Target, a bacterial AraC family transcriptional regulator: MEGSNTYRIREAIEQIIHHYDKPLRIEELAEVASMSVSSFHRNFKEVTAMSPLQFQKLLRLQEARRLLLSESADAADVAFRIGYERASQFSREYSRMFGSPPRADIKRLKENFHFE

Starting nanobody (VHH), numbered sequentially along the chain: EVQLVESGGGLVQPGGSLRLSCAASGFTFGISFMSWVRQAPGKGLEWVSYISDGGSYTNYADSVKGRFTISRDNSKNTLYLQMNSLRAEDTASYYCARIYAREYFFKVWGQGTLVTVSS

In silico complex, binder last:
Amino acid sequence: MEGSNTYRIREAIEQIIHHYDKPLRIEELAEVASMSVSSFHRNFKEVTAMSPLQFQKLLRLQEARRLLLSESADAADVAFRIGYERASQFSREYSRMFGSPPRADIKRLKENFHFE
Amino acid sequence: EVQLVESGGGLVQPGGSLRLSCAASGFTFGISFMSWVRQAPGKGLEWVSYISDGGSYTNYADSVKGRFTISRDNSKNTLYLQMNSLRAEDTASYYCARIYAREYFFKVWGQGTLVTVSS
């Protein structure tokens, strides 16, 4: 099933999910997992294959794609809602992860797939 | 409904290679992040690797880095894991899984494919 540290890391993951639009507070996450900060970083990477910051980025950008598909919000508004301070940084990171800028990606998805 | 069918496992000697496949249906594969997870006998699920929908992001557990390669063919709705330099500790049932970060819990849908590394 899970090792002892896997269960504790899941608690930290749920906290990141609930507050994904806010800056990470590593000390609080380590406390939730009942670990030192150094142990938390090591175990989080072992369980998830990514750092806490990488995990938050994945979550933010996947949520941004969902919001752009389901709402009439523009890309800049979505960027700020998910916690980016600059729309240009959002667009660059979105493109790196999904292979296309937000508008082009959403246009392609809507033309090739059905979404309601 | 989501269906993931793993194949390609078998018995192999240490140092050998295998290529696993995962045939996907019931969801839009080409926009989904995918992963391989494994379960050794008597143990919990362990993450192995993941890949983004376009293939531009990949990552690996430290225990397999440099030996395993994840890839995908979106035209065939198929995920792959090339496993080289296999070791006894790689013995496990291997499952493919879909990743949503909002639900980043391992959820397996198939029966898996057994890899046994033994002399």

All structures and outcomes here came from computational prediction, not measurement, and real binding may differ.

## Variant 1: N59K

N59, in the binder's CDR2, hydrogen-bonded to the backbone of target A49. With lysine in its place, the design ranked about the same, and the starting sequence remained the baseline. K59 only grazed target A49 and Q54. An unfavorable approach between binder K65 and target K45, both positive, also disappeared, which may have offset the lost hydrogen bond.

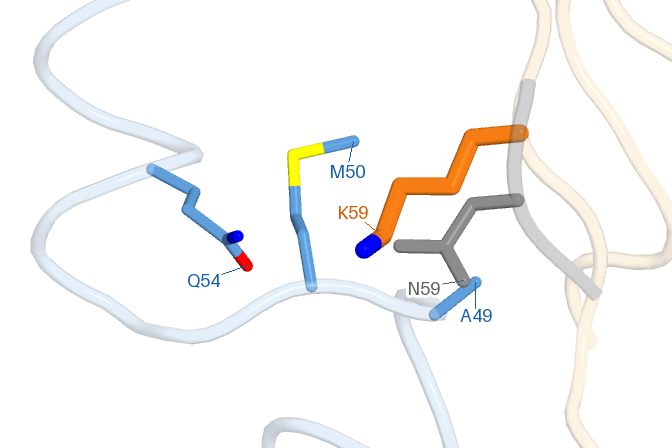
N59K beside target A49, M50 and Q54, with the old side chain gray, the new one orange and target residues blue. In every panel, a dashed line is a polar contact in that particular model; the text counts only contacts that most of the models share.

## Variant 2: N59Q and I99L

This variant changed binder N59, the partner of the target A49 backbone, together with I99 in CDR3, which only brushed target Q62. Predicted affinity was higher, and both mutations entered the baseline.

Q59 lost the hydrogen bond and lay loosely near target A49 and Q54. L99 rested against target L58 and made a backbone hydrogen bond to Q62. Binder Y100 gained contact with target Q62 and a hydrogen bond to E63, while binder Y104 reached target I13. CDR3 appeared better seated, although this comparison alone could not separate the two mutations.

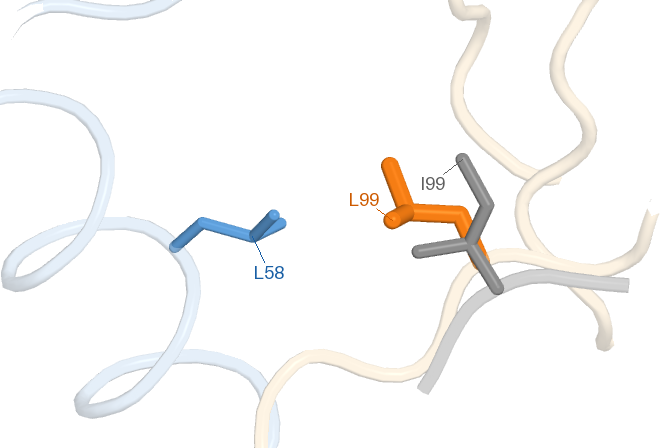
I99L next to target L58.

## Variant 3: Y100G and A101P

In CDR3, Y100 lay against target Q62 and hydrogen-bonded to E63. Its neighbor A101 nestled among target F55, L58 and L59, with a backbone hydrogen bond to Q62. Replacing them with glycine and proline weakened the modelled interaction, so neither mutation was kept.

The binder shifted, leaving G100 and P101 at the fringe of target Q62, with P101 also near R66. Binder R102 no longer pressed against target E63, nor Y104 against I13. Glycine removes a side chain and proline restricts the backbone, so either could have unsettled the loop.

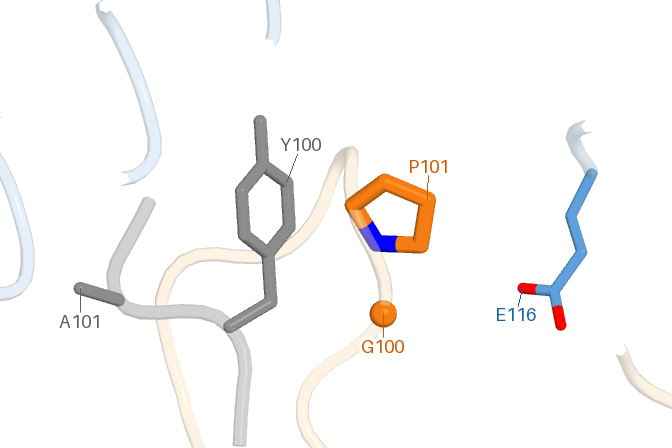
Y100G and A101P with target E116, the old binder laid onto the new pose.

## Variant 4: A101Y

Binder A101, tucked against target F55, L58 and L59, was changed to tyrosine on its own. The variant ranked lower and was dropped.

Y101 lay along target L59, E63 and R66 and hydrogen-bonded to E63. Binder F105 and F106 gained contacts with target F55 and R10, respectively, but Y100 lost its hold on Q62 and E63, and R102 its close fit against E63. The ring was probably too large for the alanine's niche and rearranged the loop around it.

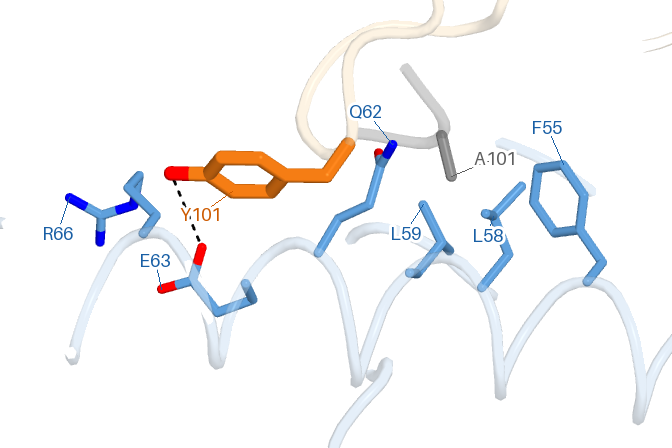
A101Y among target F55, L58, L59, Q62, E63 and R66.

## Variant 5: L99D

Aspartate replaced binder L99, which contacted target L58 and hydrogen-bonded through its backbone to Q62. Predicted affinity was far lower, and leucine stayed. The model could not place the binder reliably, so there were no new contacts to interpret. Burying a charge beside a hydrophobic target residue would plausibly be costly.

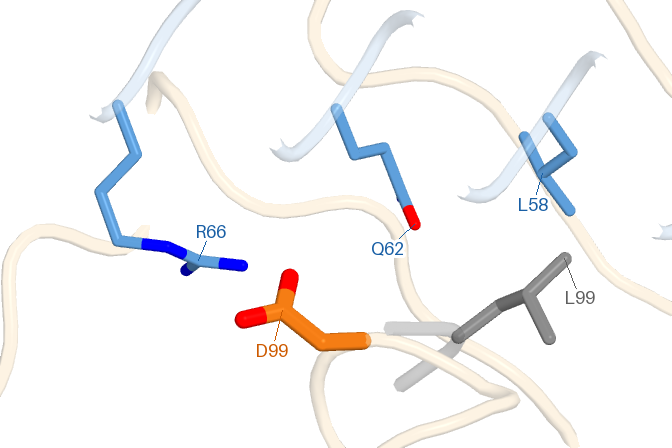
L99D with target L58, Q62 and R66.

## Variant 6: L99Y

The same CDR3 leucine, adjoining target L58 and Q62, was next changed to tyrosine. This variant ranked far below the baseline and was discarded, again without a dependable binding arrangement. Since both a small acid and a large aromatic fared badly, the position seemed to need a nonpolar side chain of roughly leucine's size.

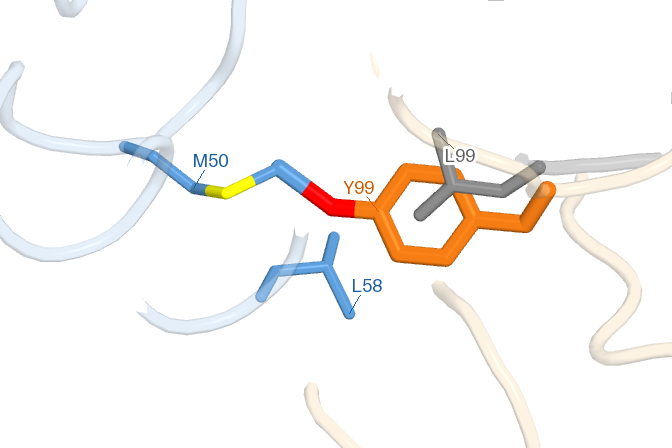
L99Y with target M50 and L58.

## Variant 7: Y104L

In the baseline, Y104 of CDR3 touched target I13 and hydrogen-bonded to the backbone of V47. Leucine left the modelled interaction about as strong as before and was not adopted. L104 gave up those contacts and leaned on target F55. One hydrophobic contact apparently substituted for another, and the hydrogen bond seemed dispensable.

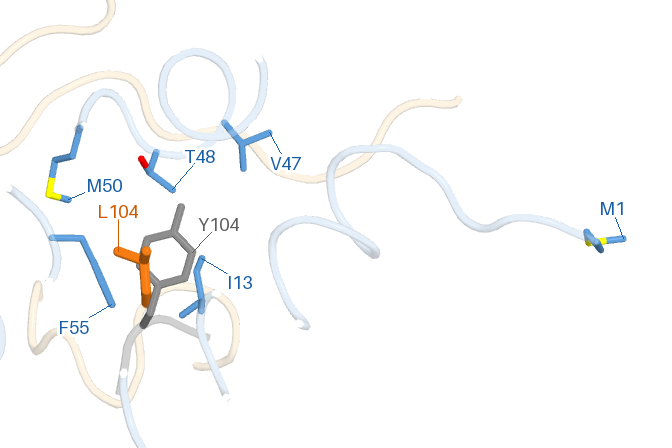
Y104L near target M1, I13, V47, T48, M50 and F55.

## Variant 8: R102Y

R102, in the binder's CDR3, lay against target E63 and formed a salt bridge with it. With tyrosine there, the modelled interaction became much weaker, and the baseline was unchanged. No trustworthy pose emerged. Tyrosine cannot supply the positive charge that pairs with glutamate, which was probably part of the cost.

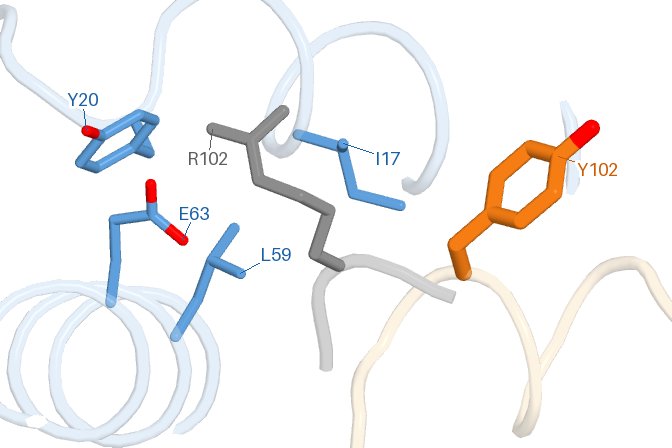
R102Y with target I17, Y20, L59 and E63.

## Variant 9: R102Y and F105M

Here the replacement of binder R102, the partner of target E63, was combined with methionine at CDR3 position 105, where phenylalanine had contacted target M1 and R10. The pair ranked far lower and was set aside. The binder's placement was again uncertain. R102Y had done as much alone, so the result showed only that F105M did not rescue it.

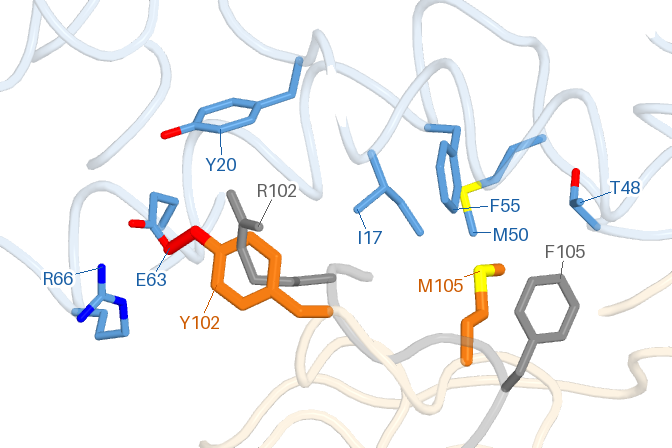
R102Y and F105M with target I17, Y20, T48, M50, F55, E63 and R66.

## Variant 10: Q59N

Binder Q59, in marginal contact with target A49 and Q54, was returned to the original asparagine. Predicted affinity rose, making this the new baseline.

N59 recovered its hydrogen bond to the target A49 backbone, probably because the shorter side chain put its amide at a suitable distance. That bond was not a complete explanation, since lysine had lost it without a net cost. The design now differed from the start only by I99L, which identified leucine as the source of the gain in variant 2.

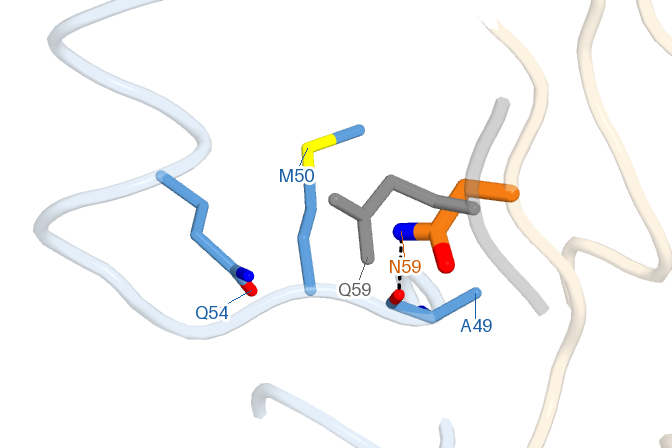
Q59N beside target A49, M50 and Q54.

## Variant 11: Y57W

Y57, in the binder's CDR2, rested on target M97. Changing it to tryptophan made the modelled interaction much stronger, and the mutation was carried forward.

W57 kept the contact with M97 and extended to target L58, while neighboring binder S56 gained a hydrogen bond to the M97 backbone. The larger ring likely covered more of the hydrophobic patch that binder F33 and L99 also used, and may have steadied CDR2 against it.

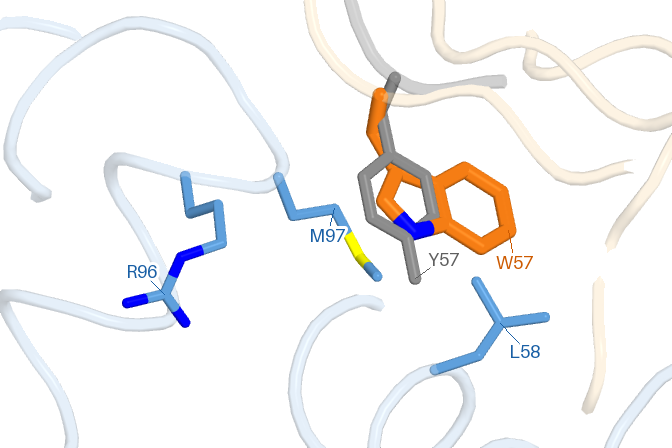
Y57W against target L58, R96 and M97.

## Variant 12: D53E

D53 in CDR2 formed salt bridges with target R65 and R108. Glutamate, with the same charge and an extra methylene, gave a far lower predicted affinity and was rejected.

E53 still paired with both arginines, but it also came close to the negative charge of target D105. Repulsion or strain from the extra length may have contributed, although the contacts did not fully explain so large a drop.

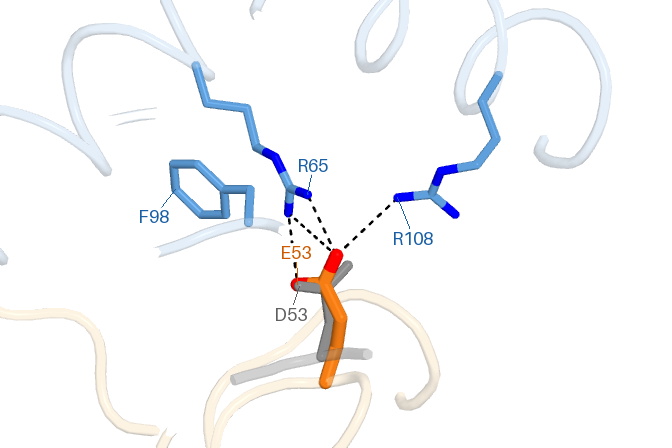
D53E near target R65, F98 and R108.

## Variant 13: Y100S

Serine replaced binder Y100, whose ring lay on target Q62 and which hydrogen-bonded to E63. The design ranked lower, so tyrosine was retained. S100 made only faint contact with Q62. Despite having a hydroxyl, serine was probably too short to reach E63 or cover Q62, in line with the earlier variant containing glycine here.

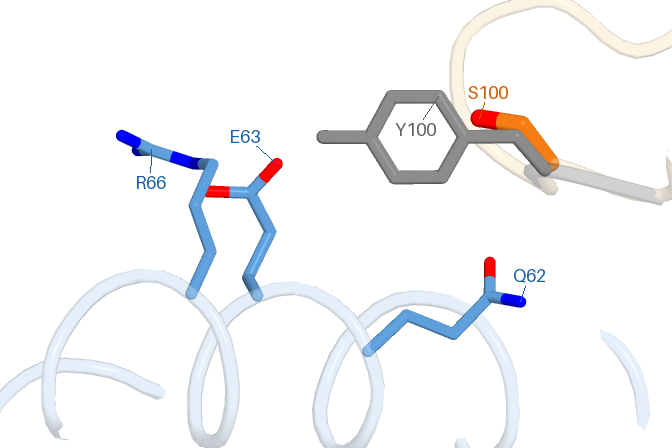
Y100S beside target Q62, E63 and R66.

## Variant 14: F33V

F33, in the binder's CDR1, sat against target L58, M97 and F98. When it became valine, predicted affinity fell sharply, and the baseline stood.

V33 hardly reached target Q62 and F98, and binder S56 lost its hydrogen bond to the M97 backbone. Binder I31 picked up a backbone hydrogen bond to target R65 and contact with L109, but these did not compensate. Valine most likely left the hydrophobic patch underfilled.

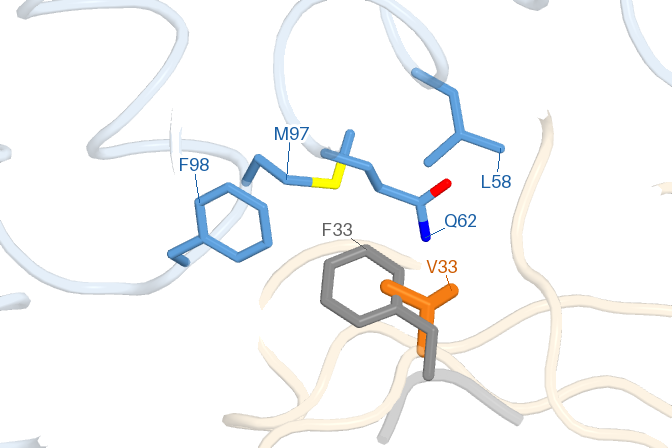
F33V facing target L58, Q62, M97 and F98.

## Variant 15: R102E

This mutation reversed the charge of binder R102, which paired with target E63 but also lay near the positive R66. The modelled interaction weakened, and arginine was kept.

E102 found no stable partner on the target, not even R66. Binder Y100 lost its hydrogen bond to target E63, and A101 withdrew from F55 and L58. Elsewhere, binder F33 gained contact with target Q62, and W57 with M50. The salt bridge therefore seemed to help hold the neighboring CDR3 residues in place.

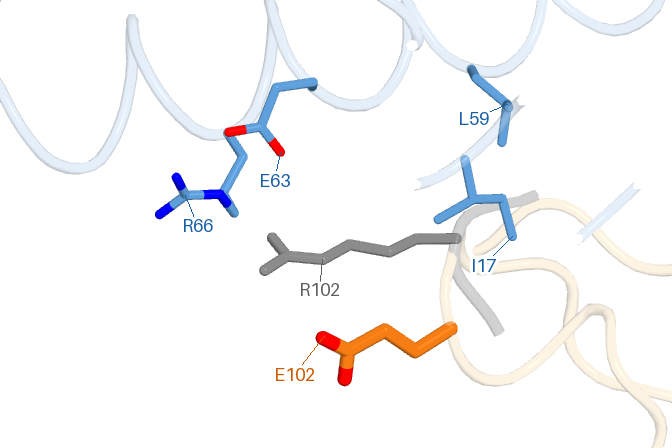
R102E with target I17, L59, E63 and R66.

## Variant 16: Y104F

Binder Y104, which in this baseline contacted target I13, T48 and F55, lost its hydroxyl by mutation to phenylalanine. Predicted affinity was essentially unchanged, and the baseline kept tyrosine. F104 touched the same residues. Together with the leucine variant, this suggested that hydrophobic bulk mattered more here than the hydroxyl.

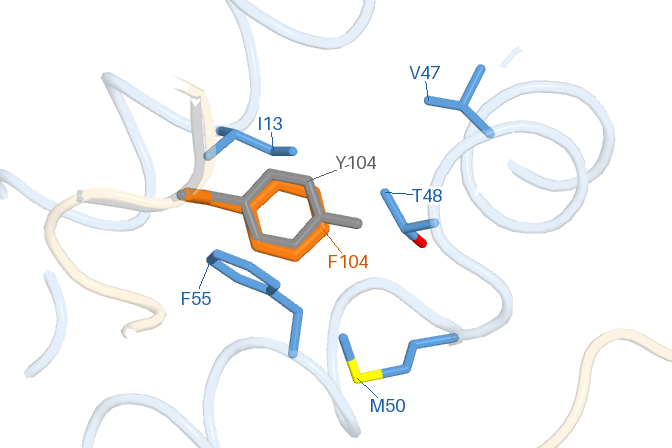
Y104F among target I13, V47, T48, M50 and F55.

## Variant 17: F105W

Tryptophan was substituted for binder F105, which lay against target R10 and I13. The variant ranked about level with the baseline and did not replace it. W105 kept I13 but traded R10 for T48 and F55, while binder W57 gained contact with target M50. The larger ring may have added little because binder Y104 already contacted T48 and F55.

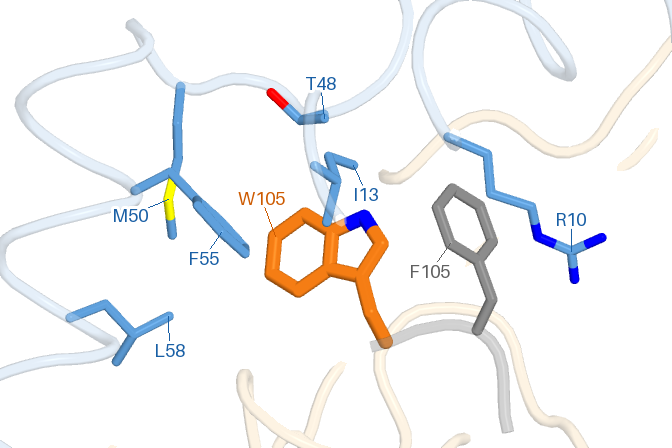
F105W near target R10, I13, T48, M50, F55 and L58.

## Variant 18: F33M and S56F

Binder F33 contacted target L58, M97 and F98, and S56 in CDR2 hydrogen-bonded to the backbones of target M97 and G99. With methionine and phenylalanine in these respective positions, predicted affinity was lower, and neither was adopted.

M33 touched target L58, Q62 and M97 but no longer F98. F56 rested on target G99 without serine's hydrogen bonds, and binder W57 lost contact with L58. Binder K65 also moved away from the like charge of target K45. The lost aromatic contacts and hydrogen bonds were both plausible causes, and the cost could not be assigned to either mutation.

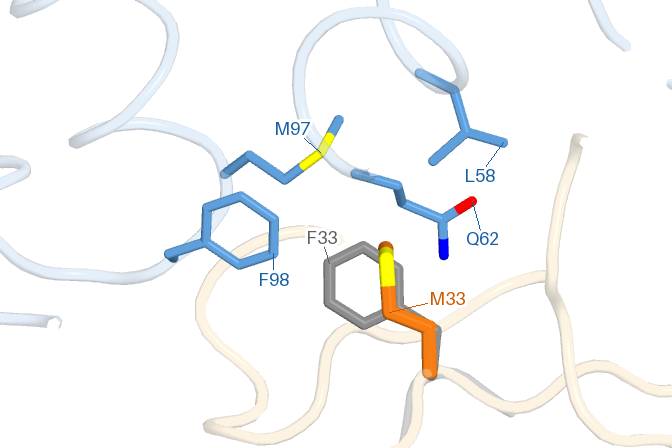
F33M facing target L58, Q62, M97 and F98.

## Variant 19: R102Y

Tyrosine again replaced binder R102, the salt-bridge partner of target E63, this time in the baseline containing N59 and W57. It ranked far lower and was not kept.

Y102 only skimmed target I17, L59 and E63. The backbone hydrogen bond between binder framework residue W47 and target V47 disappeared, as did the contact of binder Y104 with target I13. Losing the salt bridge probably contributed, but the contacts did not explain why tyrosine cost more than glutamate had.

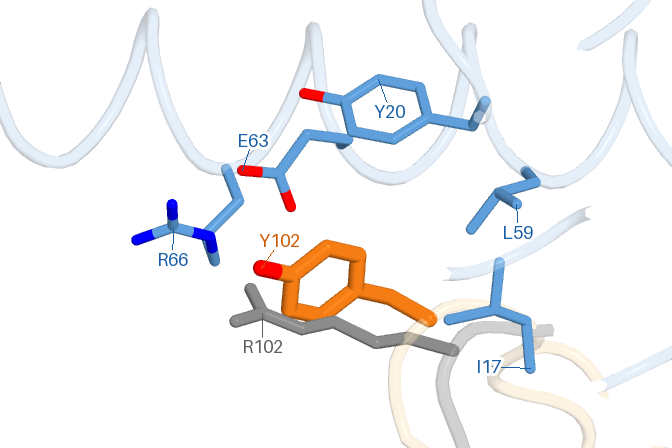
R102Y with target I17, Y20, L59, E63 and R66.

## The final design and the target's preferences

The best design was variant 11, which differed from the start by Y57W and I99L. It ranked far higher than the starting nanobody, and its interface was predicted with confidence.

Final sequence: EVQLVESGGGLVQPGGSLRLSCAASGFTFGISFMSWVRQAPGKGLEWVSYISDGGSWTNYADSVKGRFTISRDNSKNTLYLQMNSLRAEDTASYYCARLYAREYFFKVWGQGTLVTVSS

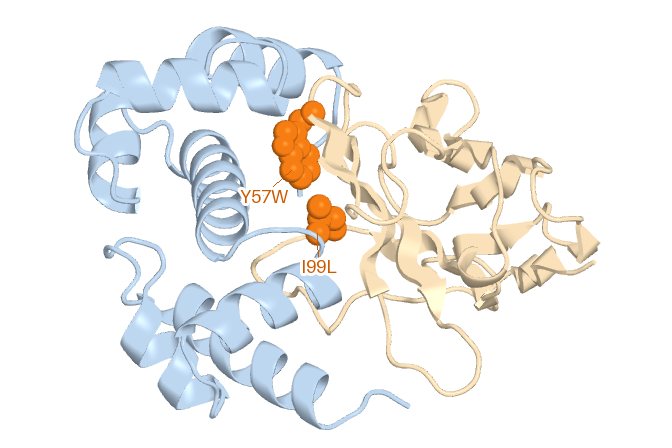
The final complex, with the target pale blue, the binder pale orange and the side chains that differ from the start as orange spheres.

The predictions favored close hydrophobic coverage of target L58, M97 and F98, provided by phenylalanine at binder position 33, tryptophan at 57 and leucine at 99. Next to this patch, they favored a small alanine at binder 101 against target F55, L58 and L59.

Among polar contacts, the preferred binder residues were tyrosine at 100 and arginine at 102 for target Q62 and E63, and aspartate at 53 for target R65 and R108. Binder N59 and S56 bonded to the target backbone, although lysine was tolerated at 59 and S56 was never changed alone. Binder 104 accepted leucine or phenylalanine and 105 accepted tryptophan, without gain. Binder T28 and I31, at the target's F113 and F115 end, and the framework contacts were not tested.

The predictions argued against shrinking binder 33 or 100, putting a charge or an aromatic ring at 99, adding bulk at 101, lengthening the acid at 53, and giving up the arginine at 102.